The binder covers a surface built from helices, strands and loops on a polymorphic toxin type 50 domain-containing protein from Gammaproteobacteria. This surface mixes charged and polar side chains with exposed valines and phenylalanines.

The target, possibly a single domain of the protein: MSQRQNRHTAGTQQLEERGSVGFVNSVSDAQKVLDAYHSGQVKIPGKNGQDFPVVKFEGVTGTNVNLGVGITDQPTNVFVIKGTKKPSIFPTNPN

The starting design, an antibody Fv: VH: QVQLQESGPGLVKPSQTLSLTCSFSGFSLVAPMTAVGWIRQPSGKGLEWLAHIDYEGDTVYNPSLKSRLTISKDTSKNQVSLKITSVTAADTAVYFCAHLNQLDTVLDYWGQGTLVTVSS VL: DIQMTQSTSSLSASVGDRVTITCRASQSISSKLNWYQQKPGKAVKLLIYYADKLASGVPSRFSGSGSGTDYTLTISSLQQEDFATYFCQQGKSKFLTFGQGTKLEIK

Predicted structure:
Amino acid sequence: MSQRQNRHTAGTQQLEERGSVGFVNSVSDAQKVLDAYHSGQVKIPGKNGQDFPVVKFEGVTGTNVNLGVGITDQPTNVFVIKGTKKPSIFPTNPN
Amino acid sequence: QVQLQESGPGLVKPSQTLSLTCSFSGFSLVAPMTAVGWIRQPSGKGLEWLAHIDYEGDTVYNPSLKSRLTISKDTSKNQVSLKITSVTAADTAVYFCAHLNQLDTVLDYWGQGTLVTVSS
Amino acid sequence: DIQMTQSTSSLSASVGDRVTITCRASQSISSKLNWYQQKPGKAVKLLIYYADKLASGVPSRFSGSGSGTDYTLTISSLQQEDFATYFCQQGKSKFLTFGQGTKLEIK
């Protein structure tokens, strides 16, 4: 897994190569979050500061990564959704 | 290591267009949830956010200045540019560019700033 | 539009002092409050995000607290390198706004 290997070696590289966001364990987990959001079966906690939808979904645990503020592997069930045609799911701060 | 550096004209005459360029390294605007923004500070005064552009090309402008601002990016060159039209002495300030994390709406890395003076 | 107010523009203190800087929002910002440090000739540095979370590499003498509209930055034992201007910034809106800044000066 090249993306996973890159994160494993990122600790030996300069900070300039960080900018990644967190991840879910599989495309299937991302699709579960999207399906729950679009079906209206999750509680929608609102929008983040950039007006992106934010959802809490207990069915998936992702890993929040935010290296600019020192977060490397924070478990979370809170996700940001970006885009409408081809939406992407990004783990975020669980609070 | 994330670094940002502003470049600008130093001196601009009233009514002209001010053009600024932010060159950065240690991240790319292909990275998700990433934006670059512009903030200015007149001498002895506070900080004023102007605009930002994100990895998808979505833009947000300060509503009080929106008619005068244009932000753009060149992802392959790691550059973001800002234009401010019809400048006056009120546009004299130090101009900063900064990395914006869109998950938390936080400016986690800043350039050192460049002074622009509007004077006839 | 969310306005941020730092009512104290300048504060004098001595090395070793406990210093508190305050910031008030015109409406609730749900702890989406960041603190920055500015020194002349240097890039602005993030200190605190989300009201109370310490940014990477920031000394533990810095802490943040607050909720709703009222937030504070605390330096528990002031060091020589802490003399700077401090700004709060709200991240509740995509239209970012800052407090006016608090300059911390050596007494």

All structures and binding effects here come from evaluating computer-modelled interfaces, and none is measured. Binder residues carry H: for the heavy chain or L: for the light chain, while target residues have no prefix. Numbering is sequential along each chain. Each mutant is made from, and compared with, the current lead, which at first is the starting design.

## Mutant 1: L:A55V

What happens when alanine becomes valine at L:55 in CDR-L2?

Prediction: Predicted affinity rises, and this mutant becomes the current lead. The alanine only grazes V69 in a target loop, whereas the valine packs against it. The neighboring L:S56 also gains a backbone-to-backbone hydrogen bond with V69. The larger nonpolar side chain probably fills a gap and helps settle the two loops together.

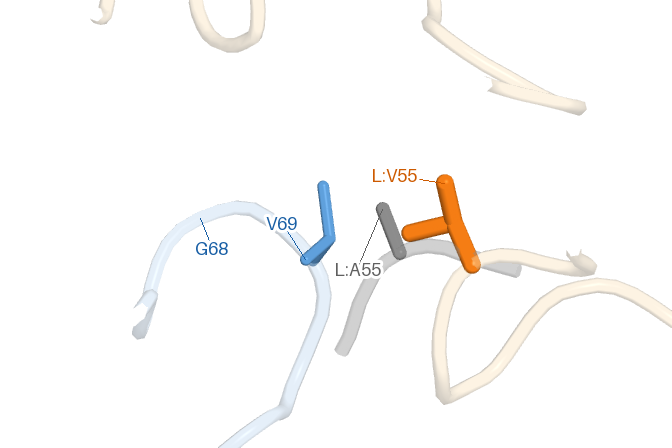
L:A55V beside G68 and V69, with the old side chain in gray, the new one in orange and target residues in blue. Dashes in these pictures mark polar contacts in a single prediction; the discussion ignores those that don't recur across predictions.

## Mutant 2: H:V30D

How does an aspartate fare in place of H:V30 in CDR-H1?

Prediction: The substitution is predicted to be neutral and is not kept. The aspartate loses the valine's packing against R18 but retains the backbone hydrogen bond to it, and L:Y50 gains packing on N95. Although R18 is positively charged, no salt bridge appears.

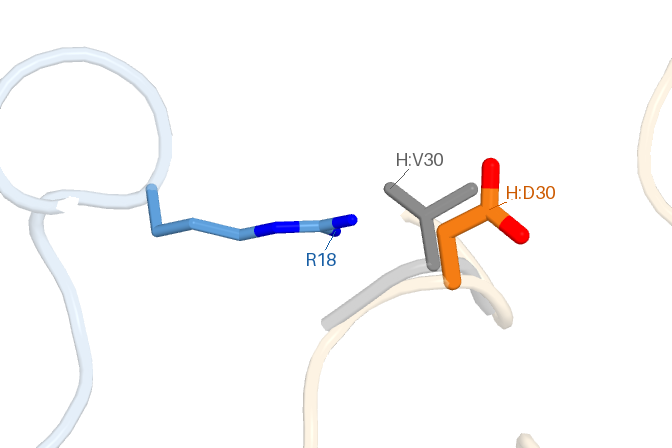
H:V30D with target residue R18.

## Mutant 3: H:P32W and L:K92H

What follows from tryptophan at H:32 in CDR-H1 together with histidine at L:92 in CDR-L3?

Prediction: Predicted binding is greatly reduced, so the current lead stands. There, H:P32 nestles against H8, R18, V21 and F90, while L:K92 only brushes N48 and G49. The mutant cannot be placed reliably on the target. A bulky indole may not fit the proline's site, but the pairing prevents assigning the loss to either substitution.

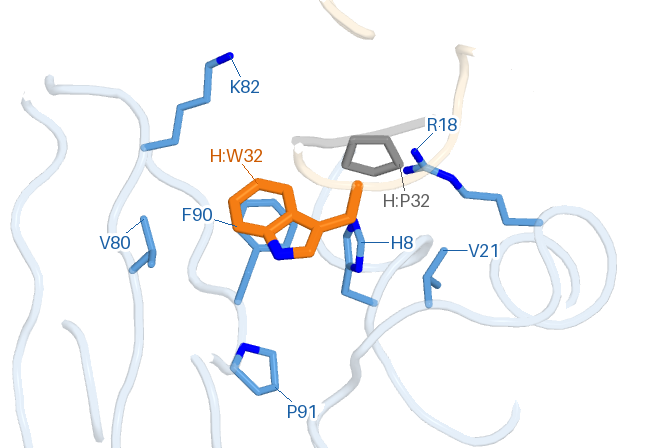
H:P32W among target residues including H8, R18, V21 and F90.

## Mutant 4: H:L100Q and H:D104S

What if CDR-H3 takes glutamine at H:100 and serine at H:104?

Prediction: This mutant is expected to be a much weaker binder and is set aside. Beforehand, H:L100 has only a glancing contact with Q50, and H:D104 hydrogen-bonds to N66. No dependable model shows the new contacts. Serine may be too short to reach N66, or glutamine may unsettle the loop.

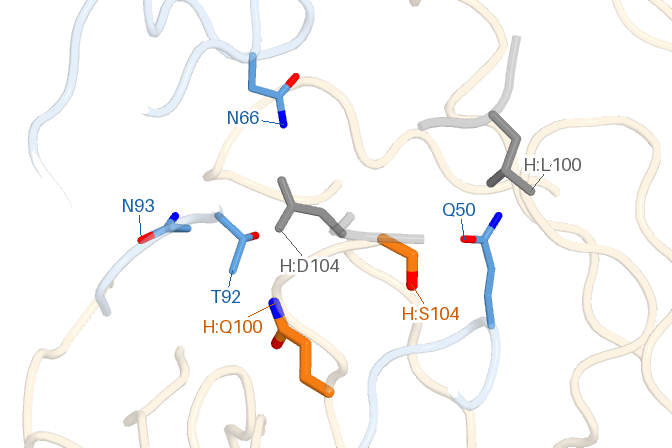
H:L100Q and H:D104S with target residues Q50, N66, T92 and N93.

## Mutant 5: H:D108Y and L:S93T

What is the effect of tyrosine at H:108 in CDR-H3 combined with threonine at L:93 in CDR-L3?

Prediction: Predicted binding is essentially unchanged, and neither substitution is carried forward. The aspartate rests on G68; the tyrosine lies across N66, G68 and V69 and hydrogen-bonds to N66. However, H:N101 loses its own hydrogen bond to N66, and H:Y109 no longer packs against G68, so the tyrosine seems to replace what its neighbors supplied. L:93 stays marginal, skimming G49 as serine and also Q50 as threonine.

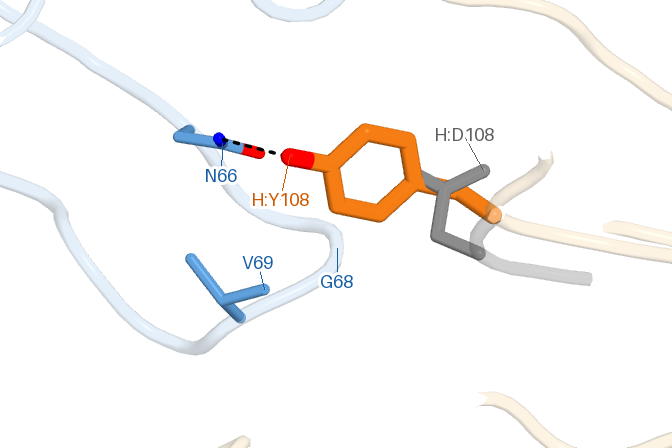
H:D108Y with target residues N66, G68 and V69.

## Mutant 6: H:A31D and H:N101D

How does the design respond to aspartates at H:31 in CDR-H1 and H:101 in CDR-H3?

Prediction: Predicted affinity falls sharply, and the pair is dropped. In the current lead, H:A31 just reaches R18 and H:N101 hydrogen-bonds to N66. The mutant's binding arrangement is too uncertain to interpret. Partly burying a new negative charge without a partner could be costly at either site.

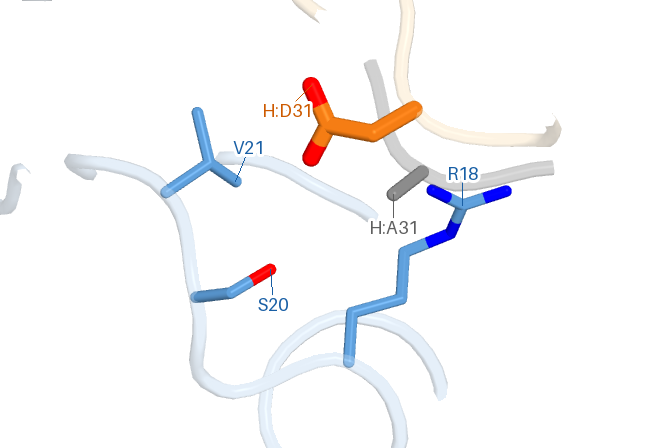
H:A31D, overlaid on the earlier design's pose, with target residues R18, S20 and V21.

## Mutant 7: H:D108P and L:K92Y

What comes of proline at H:108 in CDR-H3 alongside tyrosine at L:92 in CDR-L3?

Prediction: Predicted binding is improved, and both substitutions join L:A55V in the current lead. The contacts do little to explain the gain. Proline sits against G68 as aspartate did, and tyrosine faintly touches G49, where lysine brushed N48 and G49. Proline might stiffen the loop, or removing charges might make the surface easier to bury, but neither substitution is tested alone.

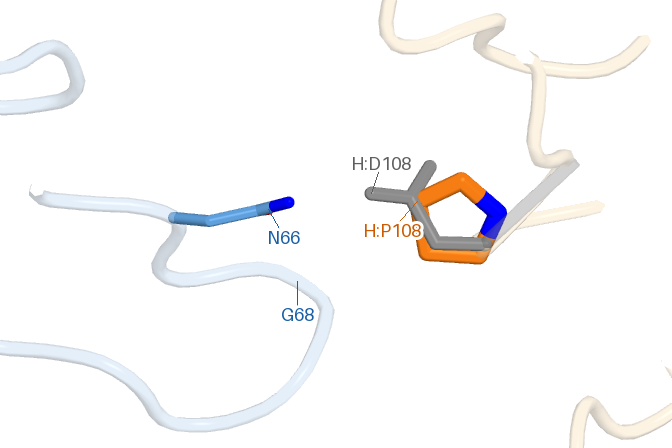
H:D108P with target residues N66 and G68.

## Mutant 8: H:V30W and L:K94N

Where does tryptophan at H:30 in CDR-H1, paired with asparagine at L:94 in CDR-L3, leave the design?

Prediction: The pair is predicted to be strongly deleterious and is not adopted. L:K94 makes a backbone hydrogen bond with G49, packs against Q50 and forms a salt bridge with D51. Asparagine keeps the G49 and Q50 contacts but loses the salt bridge, while both it and H:Q102 gain hydrogen bonds to Q50. At H:30, tryptophan gives up the backbone hydrogen bond to R18 and only grazes R7. Either loss, or both, could outweigh the new bonds.

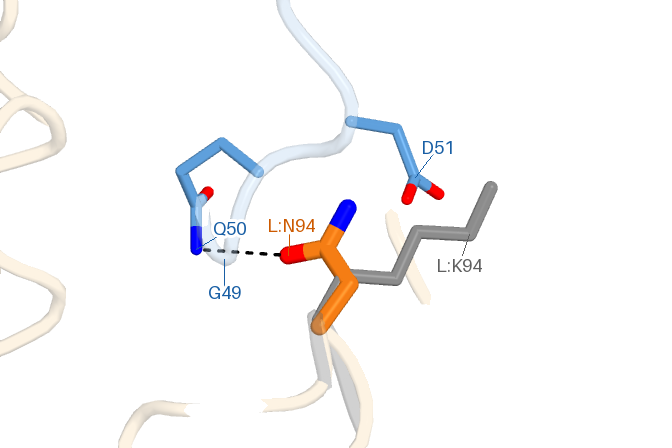
L:K94N with target residues G49, Q50 and D51.

## Mutant 9: H:M33L

How does leucine compare with methionine at H:33 in CDR-H1?

Prediction: The mutant is expected to be a weaker binder, so methionine stays. H:M33 lies against F52, K82 and F90 on the target's strands. Leucine still meets the phenylalanines but loses K82. This suggests that methionine's length and flexibility matter as well as its nonpolar character.

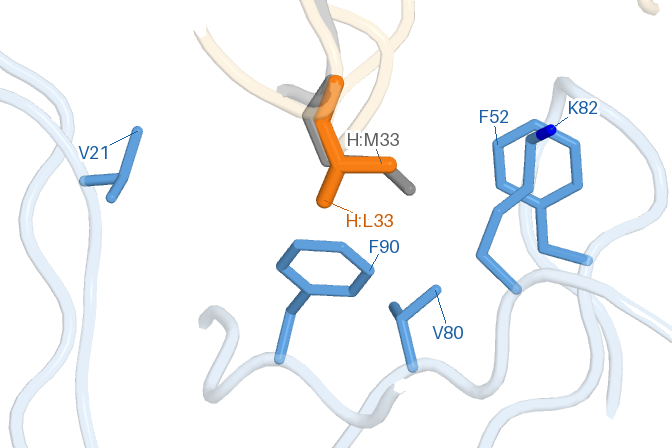
H:M33L with target residues V21, F52, V80, K82 and F90.

## Mutant 10: H:E56K

What does exchanging glutamate for lysine do at H:56 in CDR-H2?

Prediction: Predicted affinity falls steeply, and the glutamate is retained. H:E56 forms salt bridges with R4 and K82 and also packs against K82. Modelling yields no trustworthy complex for the mutant. The likely cause is that lysine turns attraction to this positive patch into repulsion.

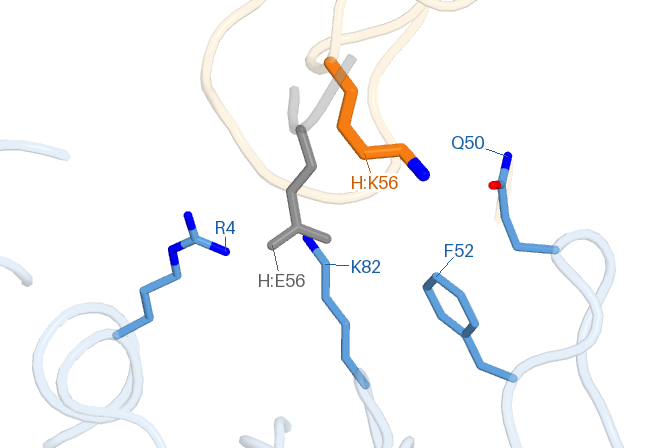
H:E56K with target residues R4, Q50, F52 and K82.

## Mutant 11: L:G91A

What results when glycine gives way to alanine at L:91 in CDR-L3?

Prediction: The substitution is predicted to be beneficial and enters the current lead. Both residues make only slight contact with G49, so target contacts do not account for the result. Alanine allows fewer backbone conformations than glycine and may help hold CDR-L3 in its bound shape.

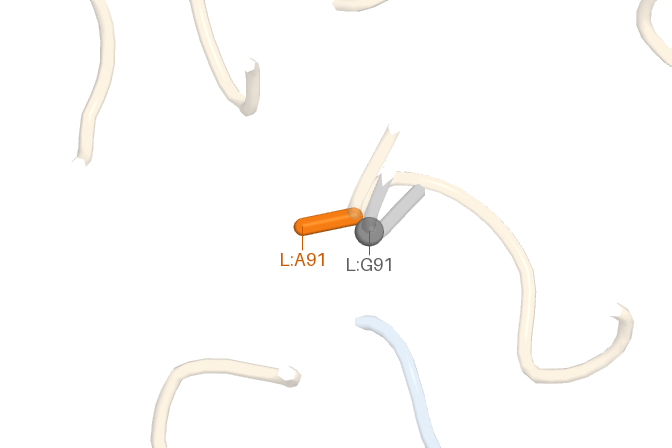
L:G91A, with no target residue near enough to be drawn.

## Mutant 12: H:V30E

What does glutamate do in place of H:V30 in CDR-H1?

Prediction: Predicted affinity holds about level, and valine remains. In the current lead, the valine has no consistent target contact, and glutamate scarcely reaches R7. As with aspartate, no salt bridge forms, which fits a position at the rim of the interface.

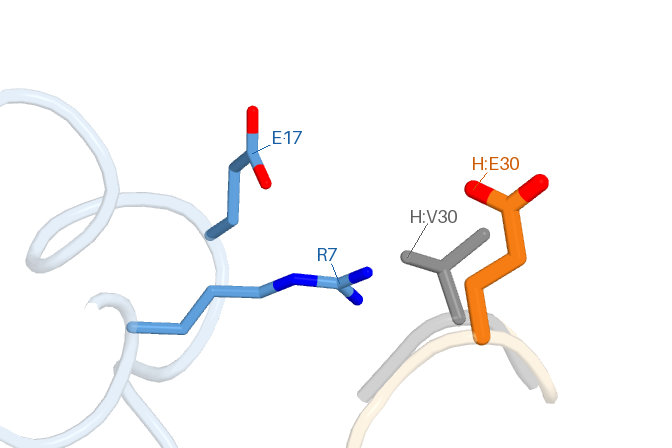
H:V30E with target residues R7 and E17.

## Mutant 13: L:K94Y

How does the design fare with tyrosine at L:94 in CDR-L3?

Prediction: Predicted binding is reduced, and the lysine is kept. Tyrosine preserves the backbone hydrogen bond with G49 and the packing against Q50, but it merely leans on D51, where lysine formed a salt bridge. Elsewhere, H:P32 gains packing on R18 and H:L103 a backbone hydrogen bond to N48, while H:M33 loses its packing on V21. The missing charge pair is the most direct explanation.

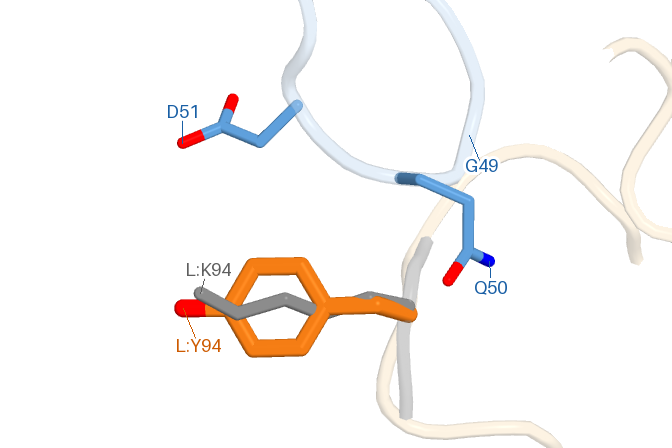
L:K94Y with target residues G49, Q50 and D51.

## Mutant 14: H:P32L

What if leucine replaces the proline at H:32 in CDR-H1?

Prediction: Predicted affinity falls, leaving the current lead in place. Proline here packs against H8, V21 and F90, and leucine adds R7 and R18. Yet H:M33 loses its packing on V21, as does H:E56 on K82. A larger residue may nudge the interface apart, or the loop may need proline's rigidity. Either reading also fits the mutant containing H:P32W.

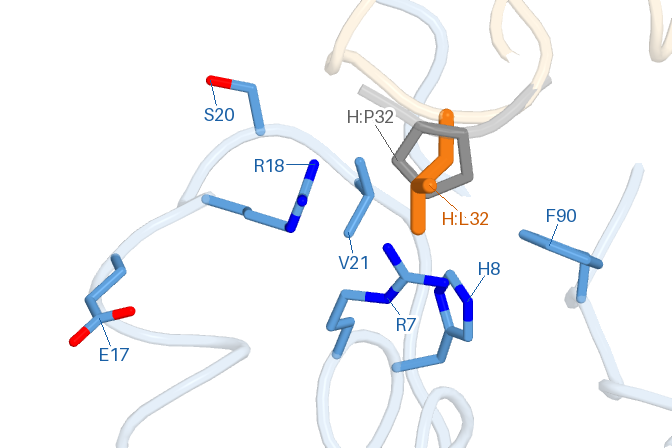
H:P32L among target residues including R7, H8, R18, V21 and F90.

## Mutant 15: L:K94R

How does arginine compare with lysine at L:94 in CDR-L3?

Prediction: The exchange is predicted to be neutral, so lysine stays. Arginine reproduces the backbone hydrogen bond with G49, the packing against Q50 and the salt bridge with D51. Alongside the asparagine and tyrosine mutants, this suggests that positive charge matters more here than exact shape.

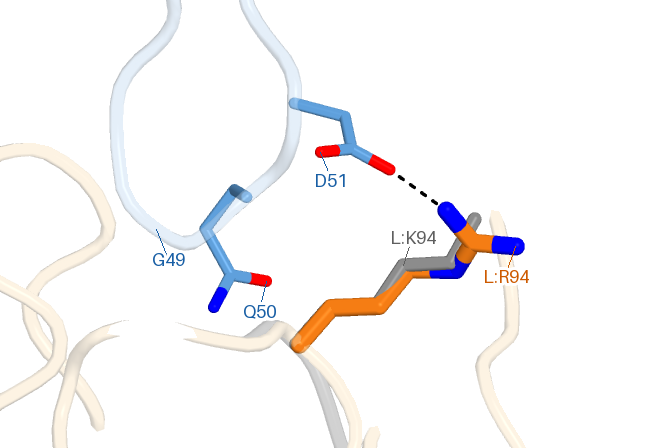
L:K94R with target residues G49, Q50 and D51.

## What the target favors

The best design of the series carries L:A55V, H:D108P, L:K92Y and L:G91A. It is expected to be a much stronger binder than the starting design, although confidence in its modelled interface is moderate.

Its sequence: VH: QVQLQESGPGLVKPSQTLSLTCSFSGFSLVAPMTAVGWIRQPSGKGLEWLAHIDYEGDTVYNPSLKSRLTISKDTSKNQVSLKITSVTAADTAVYFCAHLNQLDTVLPYWGQGTLVTVSS VL: DIQMTQSTSSLSASVGDRVTITCRASQSISSKLNWYQQKPGKAVKLLIYYADKLVSGVPSRFSGSGSGTDYTLTISSLQQEDFATYFCQQAYSKFLTFGQGTKLEIK

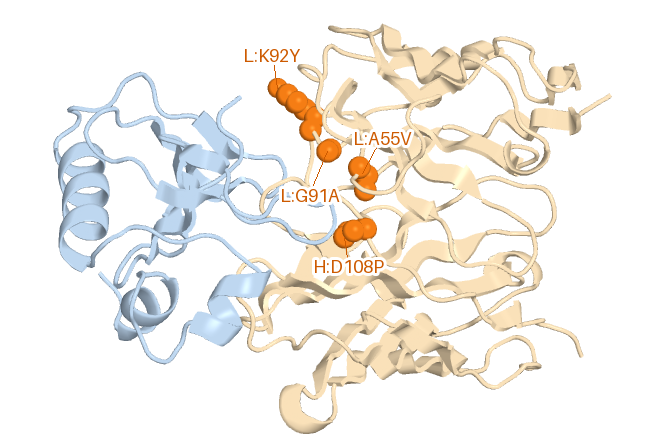
The whole final complex, with the target in pale blue, the binder in pale orange and side chains that differ from the start as orange spheres.

The predictions favor matched charges: acidic H:D54, H:E56 and H:D58 around K82, with H:E56 also reaching R4, and lysine or arginine at L:94 opposite D51. They also favor well-fitted nonpolar side chains, namely proline at H:32 against V21 and F90, methionine at H:33 across F52, K82 and F90, and valine at L:55 against V69.

Other modelled contacts are not tested individually. H:H52 and H:T105 hydrogen-bond to Q50, and H:D104 to N66, while H:Q102 packs against Q50 and F52, H:L103 against V80, H:Y109 against G68 and L:Y49 against V69. Alanine at L:91 and the pairing of H:P108 with L:Y92 are favored without adding contacts, possibly through loop shape.

The predictions argue against lysine at H:56, an uncharged residue at L:94, larger residues at H:32 and leucine at H:33. They also disfavor H:L100Q with H:D104S, and H:A31D with H:N101D. An acidic residue at H:30 brings no predicted gain, nor do added contacts that come at the expense of existing ones.